# Minibinder variants against a bacterial polymerase nucleotidyl transferase domain-containing protein

Target sequence: MRHSKAFLKSPVNAAVLEEIVRKIVEAFRPERIILFGSYAYGTSTQDSDVDLLVIMDTKARPAERSARIAKVCRPRYLAMDILVRTPEEIAKRLKGFDPFLEEILTRGKVLYEAPR

Starting binder: NERKERIIERIKERYERTMRGLLRAFNAFQEIEVDELEEIERIGKIDPGLARRKKRQLQPVAERVGNRLARKADQAQALMIRQIARVRAA

The predicted pose of the binder on its target:
């Protein structure tokens, strides 16, 4: 069963997203965090998940990556879909043609980008 | 050719729906795994040996689920590419 949404709060705001981003950055030091899906595209409802692409170097398996990030950052009331990819994985998928990933990278909102 | 372009667009839309479904499945499993890890952490404060055993049991399951979903994502991409190539060659 999904976590019950708090019936008093539906919308995600900038402060919630900023706190999520801060926790991810402190724990994992990613290269980039991109918001995608309905919250990025302005089509969200109170049942919408927060969709994040986290780009970072890692040797961890895909399921382990997202679980580690969710443990650090996910508020109890918020459904989140977290996609974690290395820069190399992104390059490989784009070379092979990936319109799902392309949409995230072009329509998504960059919430964090590491300094050079 | 407009007919081919419409077919290719439907193939891409199916791929995108498949990828969204896999992401949702991935994250539903992650909620379960996070809940289990939190419980294991609480157990570890009282019975470290039991916590280590539970962690050892969880890791292979998490690995199998993650690997299966990753394979399904790769298969979906390969299928989409093959389907588009067949439409273009027709």

All structures are computed rather than measured, and each effect on binding reflects how a structure prediction model rates the interface.

## 1. K12L+R20K

K12L+R20K, in helix 1, is predicted to bind worse than the starting binder, which remains the template (the best design so far). Binder K12 lies against target F97 and P99, whereas leucine reaches only F97. Position 20 is marginal with either side chain, and binder E16 loses its packing on target F100. Reduced coverage of this patch may explain the decline.

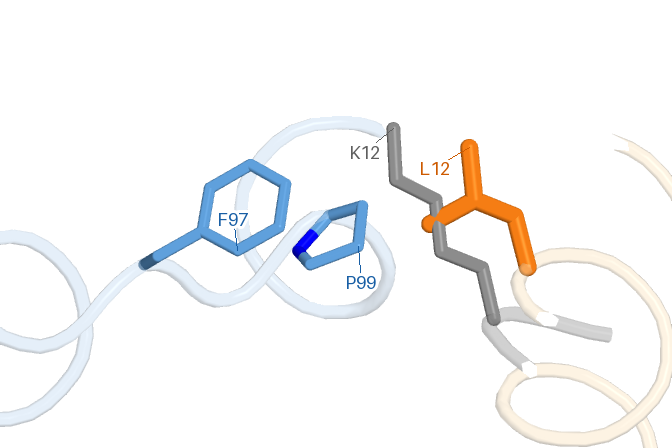
K12L near target F97 and P99, with the old side chain in gray, the new one in orange and target residues in blue. Each close-up shows one of several predicted models, with close polar atoms joined by dashes; the discussion ignores those that don't recur across predictions.

## 2. M80T+I81H

The helix 2 pair M80T+I81H is far inferior by the score. Threonine gives up the contacts of binder M80 with target F97 and P99, although the new histidine settles against F97. Binder Y15 also loses its hydrogen bond to target R93. Position 80 may need a larger nonpolar side chain, but neither mutation is tested alone.

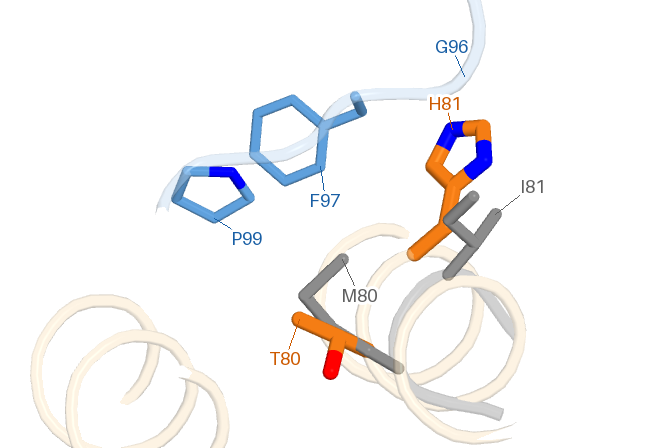
M80T+I81H beside target G96, F97 and P99.

## 3. E31Q

E31Q leaves predicted binding about the same and is not kept. A salt bridge from helix 1 to target R74 becomes a hydrogen bond, suggesting that a neutral polar partner suffices.

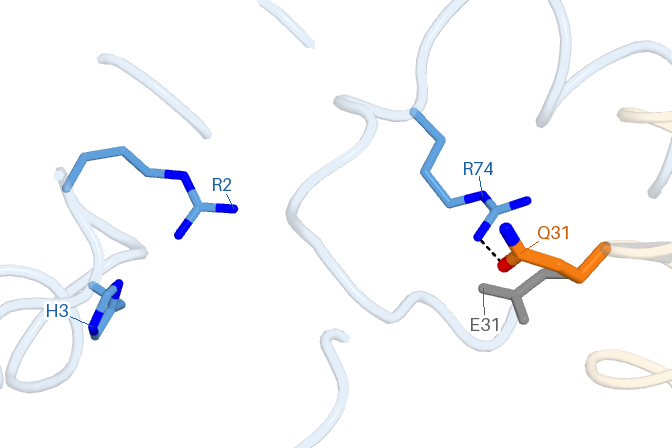
E31Q with target R2, H3 and R74.

## 4. Y15S

Y15S is expected to reduce affinity sharply. In the template, this helix 1 tyrosine hydrogen-bonds to target R93 and D98 and rests against D98 and P99. With serine, the binder cannot be placed reliably. Serine retains a hydroxyl but probably lacks the reach and packing surface that the ring provides.

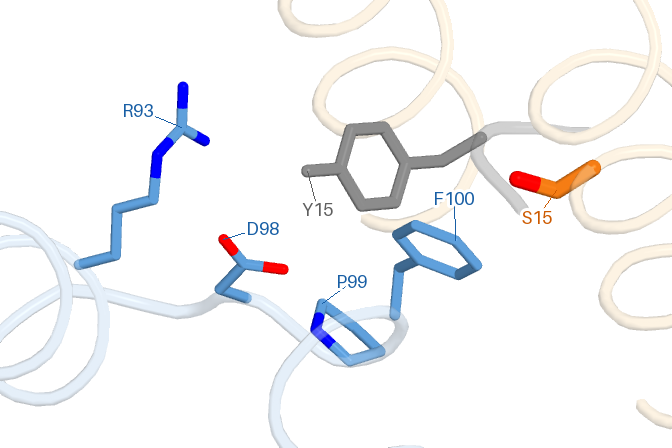
Y15S with target R93, D98, P99 and F100.

## 5. M80I

M80I is comparable to the template by the score and is set aside. Isoleucine keeps the contact with target P99 but not F97, while binder E63 gains a salt bridge to target R61. A branched hydrophobic residue appears to be an adequate substitute here.

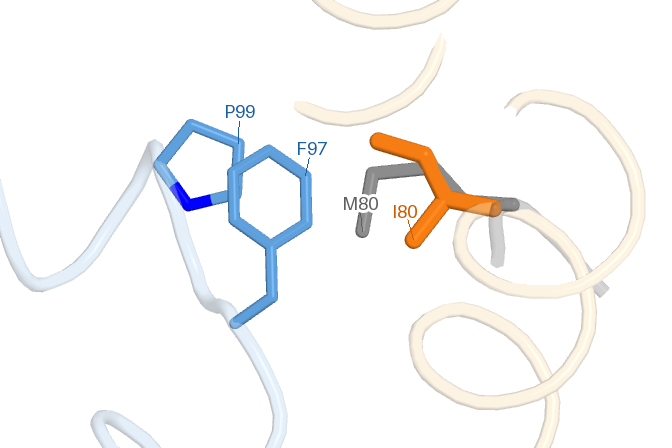
M80I next to target F97 and P99.

## 6. M19S+D74W

With M19S+D74W, the design is predicted to bind far worse. The template's M19 packs against target F100, and its D74, in helix 2, pairs with target R93. The variant has no dependable modelled position, so lost hydrophobic packing, lost charge and the added bulk of tryptophan all remain possible causes.

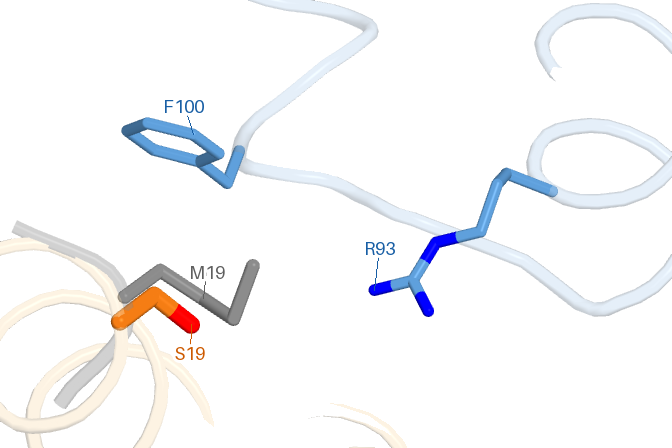
M19S with target R93 and F100, the variant being laid onto the template's pose.

## 7. A62V

No appreciable change in affinity is expected from A62V, and the template stands. Valine in helix 2 packs against target A63, which alanine only grazes, but the added contact brings no evident benefit.

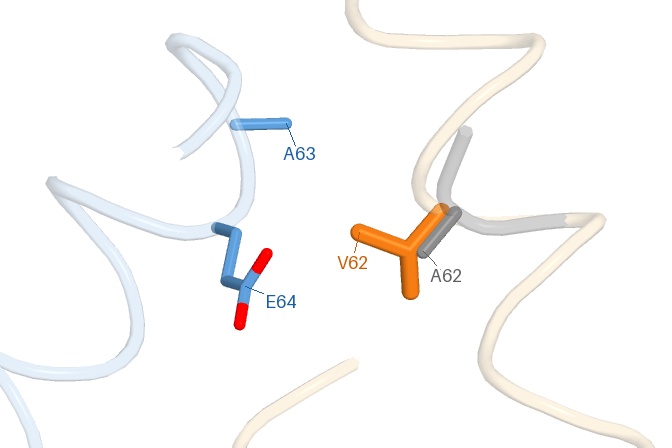
A62V near target A63 and E64.

## 8. Q30G

Q30G is superior by the score and becomes the template. The helix 1 glutamine lies against target S66 and A67, while glycine merely skims A63, E64 and A67. Elsewhere, binder R20 gains a salt bridge to target D51 and packing on F100, and binder R24 pairs with target D81. Some contacts disappear, including the bridge from binder E41 to target K71. Glycine usually destabilizes a helix, but removing the side chain may let this one sit more favorably on the target.

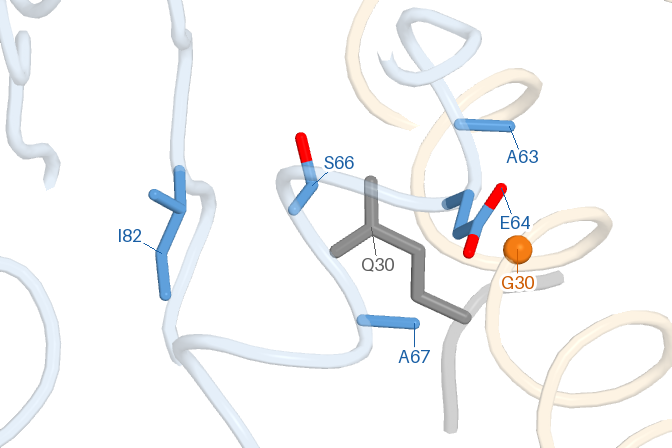
Q30G with target A63, E64, S66, A67 and I82.

## 9. Y15H

Y15H is predicted to bind much worse than the new template. Histidine loses the hydrogen bonds to target R93 and D98 and only brushes F100. Binder Q77 also loses its hydrogen bonds to R93. Together with Y15S, this suggests that neither a smaller ring nor a hydroxyl alone can replace tyrosine.

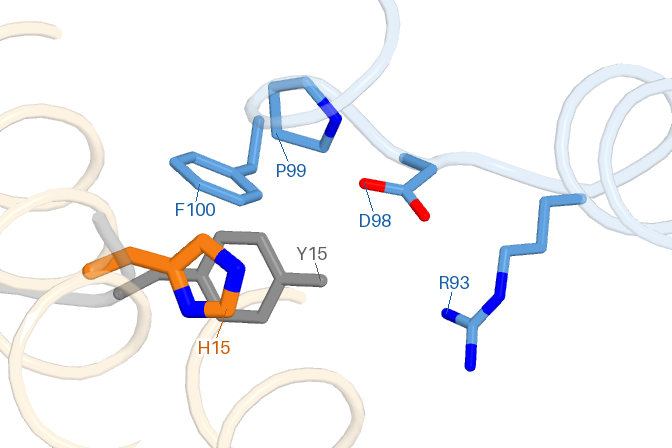
Y15H among target R93, D98, P99 and F100.

## 10. E33F

By the score, E33F is level with the template and is not retained. Binder E33, in helix 1, bridges to target R61 but sits near the like charge of E64. Phenylalanine packs against E64 instead, removing an attraction and a repulsion that may roughly cancel.

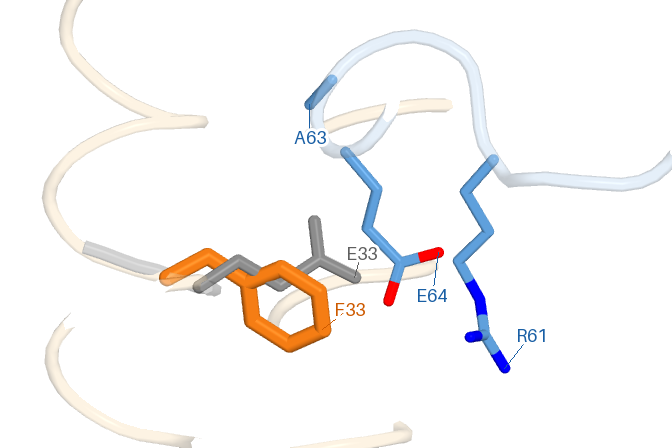
E33F beside target R61, A63 and E64.

## 11. Q59D

Q59D is expected to enhance affinity and joins Q30G in the template. The helix 2 glutamine hardly reaches target R61, whereas aspartate forms a salt bridge with it. Helix 1 gains packing as well, with binder E33 and L37 meeting target E64 and binder V34 meeting target R68. The new charge pair plausibly steadies this end of the interface.

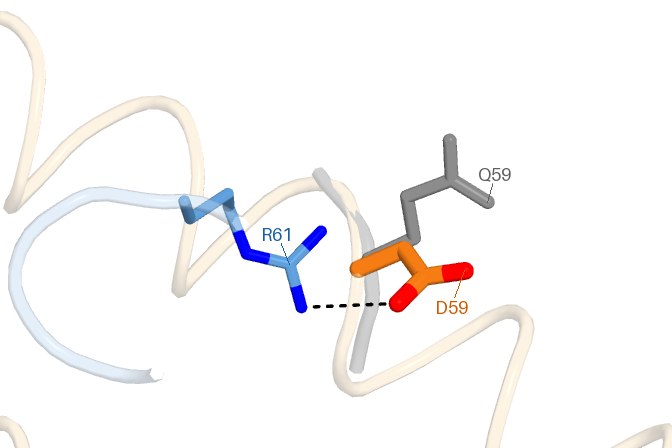
Q59D and target R61.

## 12. V34W+D74E

V34W+D74E is inferior by the score. Binder V34, in helix 1, nestles among target E64, A67, R68 and K71, and tryptophan loses E64 despite its size. At binder position 74, the longer glutamate preserves the charge but not the salt bridge to target R93. Either change in fit could be responsible.

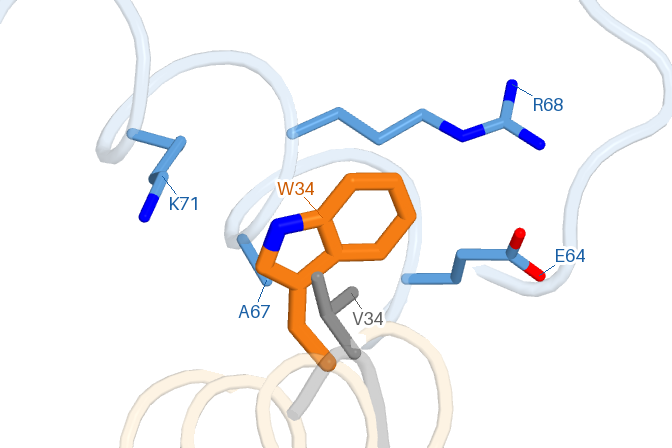
V34W with target E64, A67, R68 and K71.

## 13. V34E

V34E is predicted to bind worse. Glutamate forms a salt bridge with target K71 but abandons valine's packing on E64, A67 and R68, and binder D35 loses its own bridge to K71. The mutation seems to exchange one charge pair for another at the expense of a compact fit.

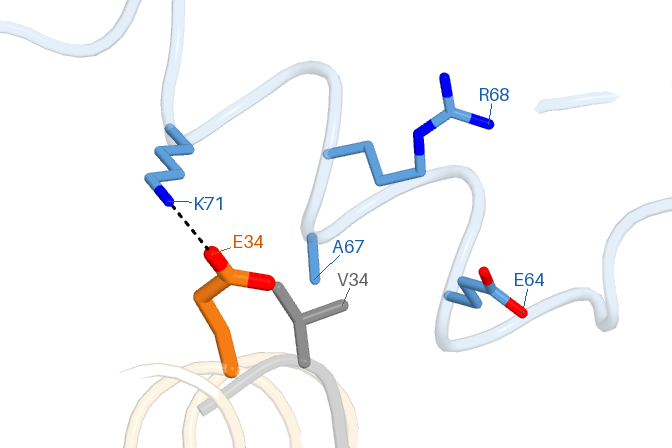
V34E near target E64, A67, R68 and K71.

## 14. Y15M+V34D

Y15M+V34D is expected to reduce affinity greatly. Methionine holds no lasting contact in place of tyrosine's network around target R93 and D98. Aspartate at binder position 34 bridges to target R68 and K71 but packs only on A67. Earlier single mutations at both positions are unfavorable, so both may contribute.

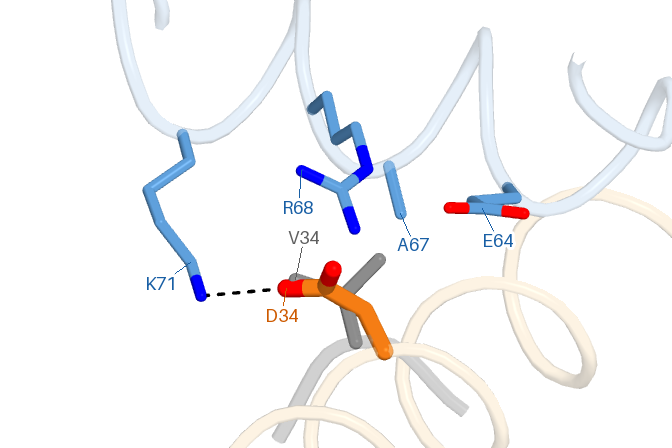
V34D alongside target E64, A67, R68 and K71.

## 15. L23R+E38D

The helix 1 pair L23R+E38D is markedly inferior by the score. Arginine keeps leucine's packing on target D81 and L83 and adds a salt bridge to D81. Aspartate stops packing on target K71 but bridges to both K71 and R68. Meanwhile, binder M19 and R20 lose target F100, and R20 also loses target F36. These lost contacts with aromatic rings may outweigh the added charge pairs.

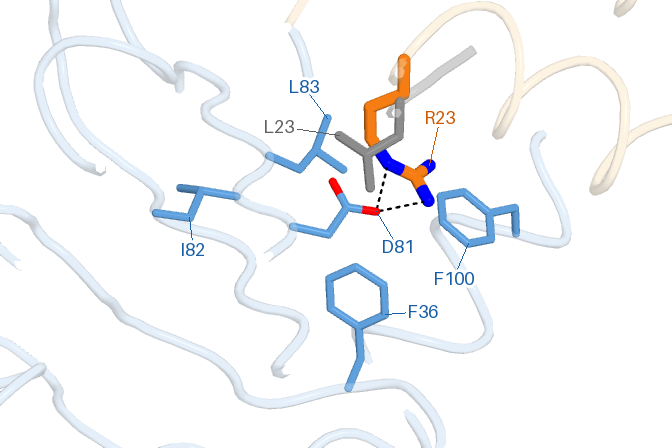
L23R with target F36, D81, I82, L83 and F100.

## 16. E63D

E63D is predicted to bind about as well as the template and is not adopted. The shorter acid in helix 2 keeps the salt bridge to target R61 without glutamate's packing there, which appears dispensable.

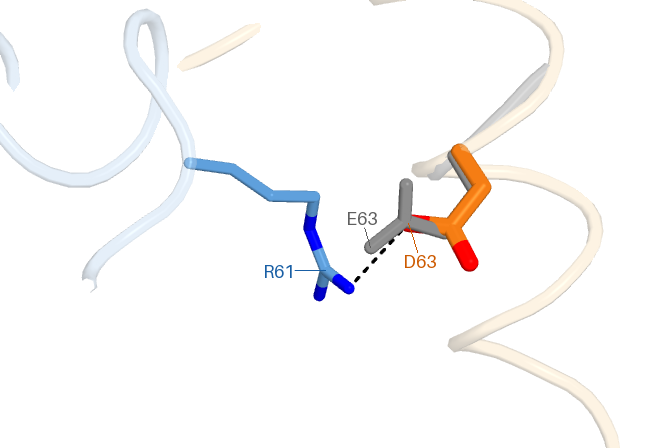
E63D beside target R61.

## 17. E16R+F26E

E16R+F26E, in helix 1, is predicted to bind better, and both mutations enter the template. Binder E16 touches target F100 but places a negative charge near E103. Arginine turns that into a salt bridge, hydrogen-bonds to the backbone of target P99 and lies along P99, F100 and E103. At binder position 26, glutamate preserves phenylalanine's packing on target P62 and A63 and adds a bridge to R85. Both changes appear to improve charge matching without sacrificing packing, though their separate shares are unknown.

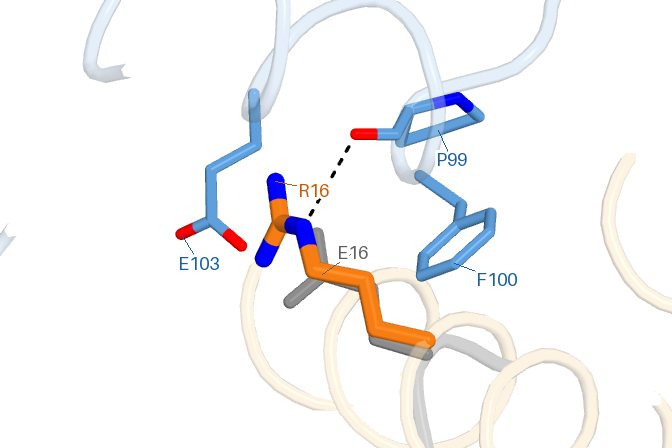
E16R with target P99, F100 and E103.

## 18. R20M+D74L

Expected affinity is essentially unchanged by R20M+D74L, which is not carried forward. Methionine keeps arginine's contact with target F100 and trades the D51 salt bridge for packing on F36 and D81. Leucine forfeits the bridge to target R93. The added packing may compensate, along with bridges from binder R24 and E63 to target D81 and R61, respectively.

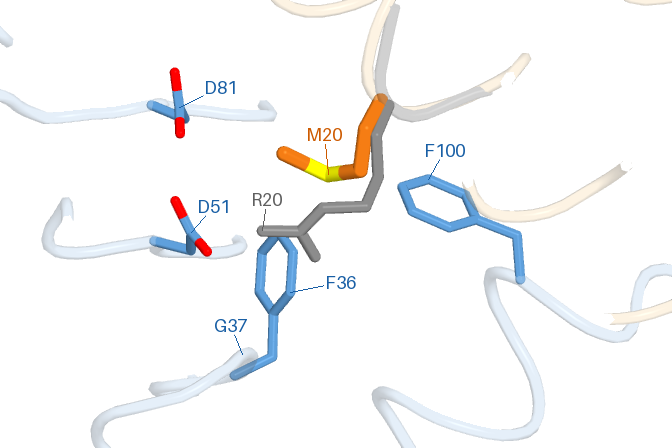
R20M among target F36, G37, D51, D81 and F100.

## 19. F29V

F29V is equivalent to the template by the score and is not kept. Both side chains make only glancing contact with target A63, consistent with a peripheral position on helix 1.

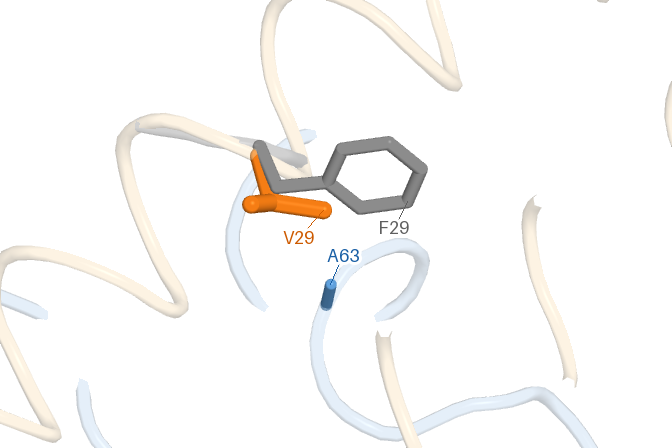
F29V near target A63.

## Final design and target preferences

The best design carries E16R+F26E+Q30G+Q59D. Its interface is modelled with confidence, and it is predicted to bind far better than the starting binder.

Final binder: NERKERIIERIKERYRRTMRGLLRAENAFGEIEVDELEEIERIGKIDPGLARRKKRQLDPVAERVGNRLARKADQAQALMIRQIARVRAA

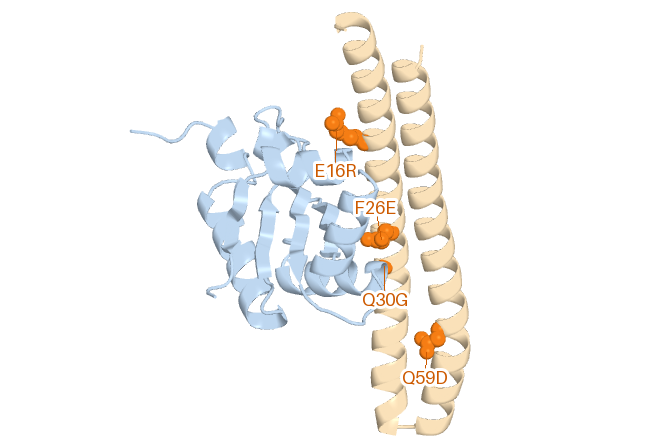
The final complex, with the target in pale blue, the binder in pale orange and side chains that differ from the start as orange spheres.

The predictions favor a binder that anchors Y15 against target R93 and D98 through F100. Around it belong hydrophobic side chains, methionine at binder position 19 and methionine or isoleucine at 80, with Q77 bonding to the target backbone. Further along helix 1, they favor leucine at 23, glycine over glutamine at 30, and compact valine at 34 against the target helix around A67. The preferences at 19 and 23 rest only on paired mutations.

Charge is favored where it complements the target and preserves packing: binder D59 opposite target R61 and, tested together, binder R16 and E26 opposite target E103 and R85. Binder positions 29, 31, 33, 62 and 63 tolerate the substitutions tried. The predictions argue against replacing Y15, uncovering the target's F97, P99 and F100 patch, or adding salt bridges at the cost of a close nonpolar fit.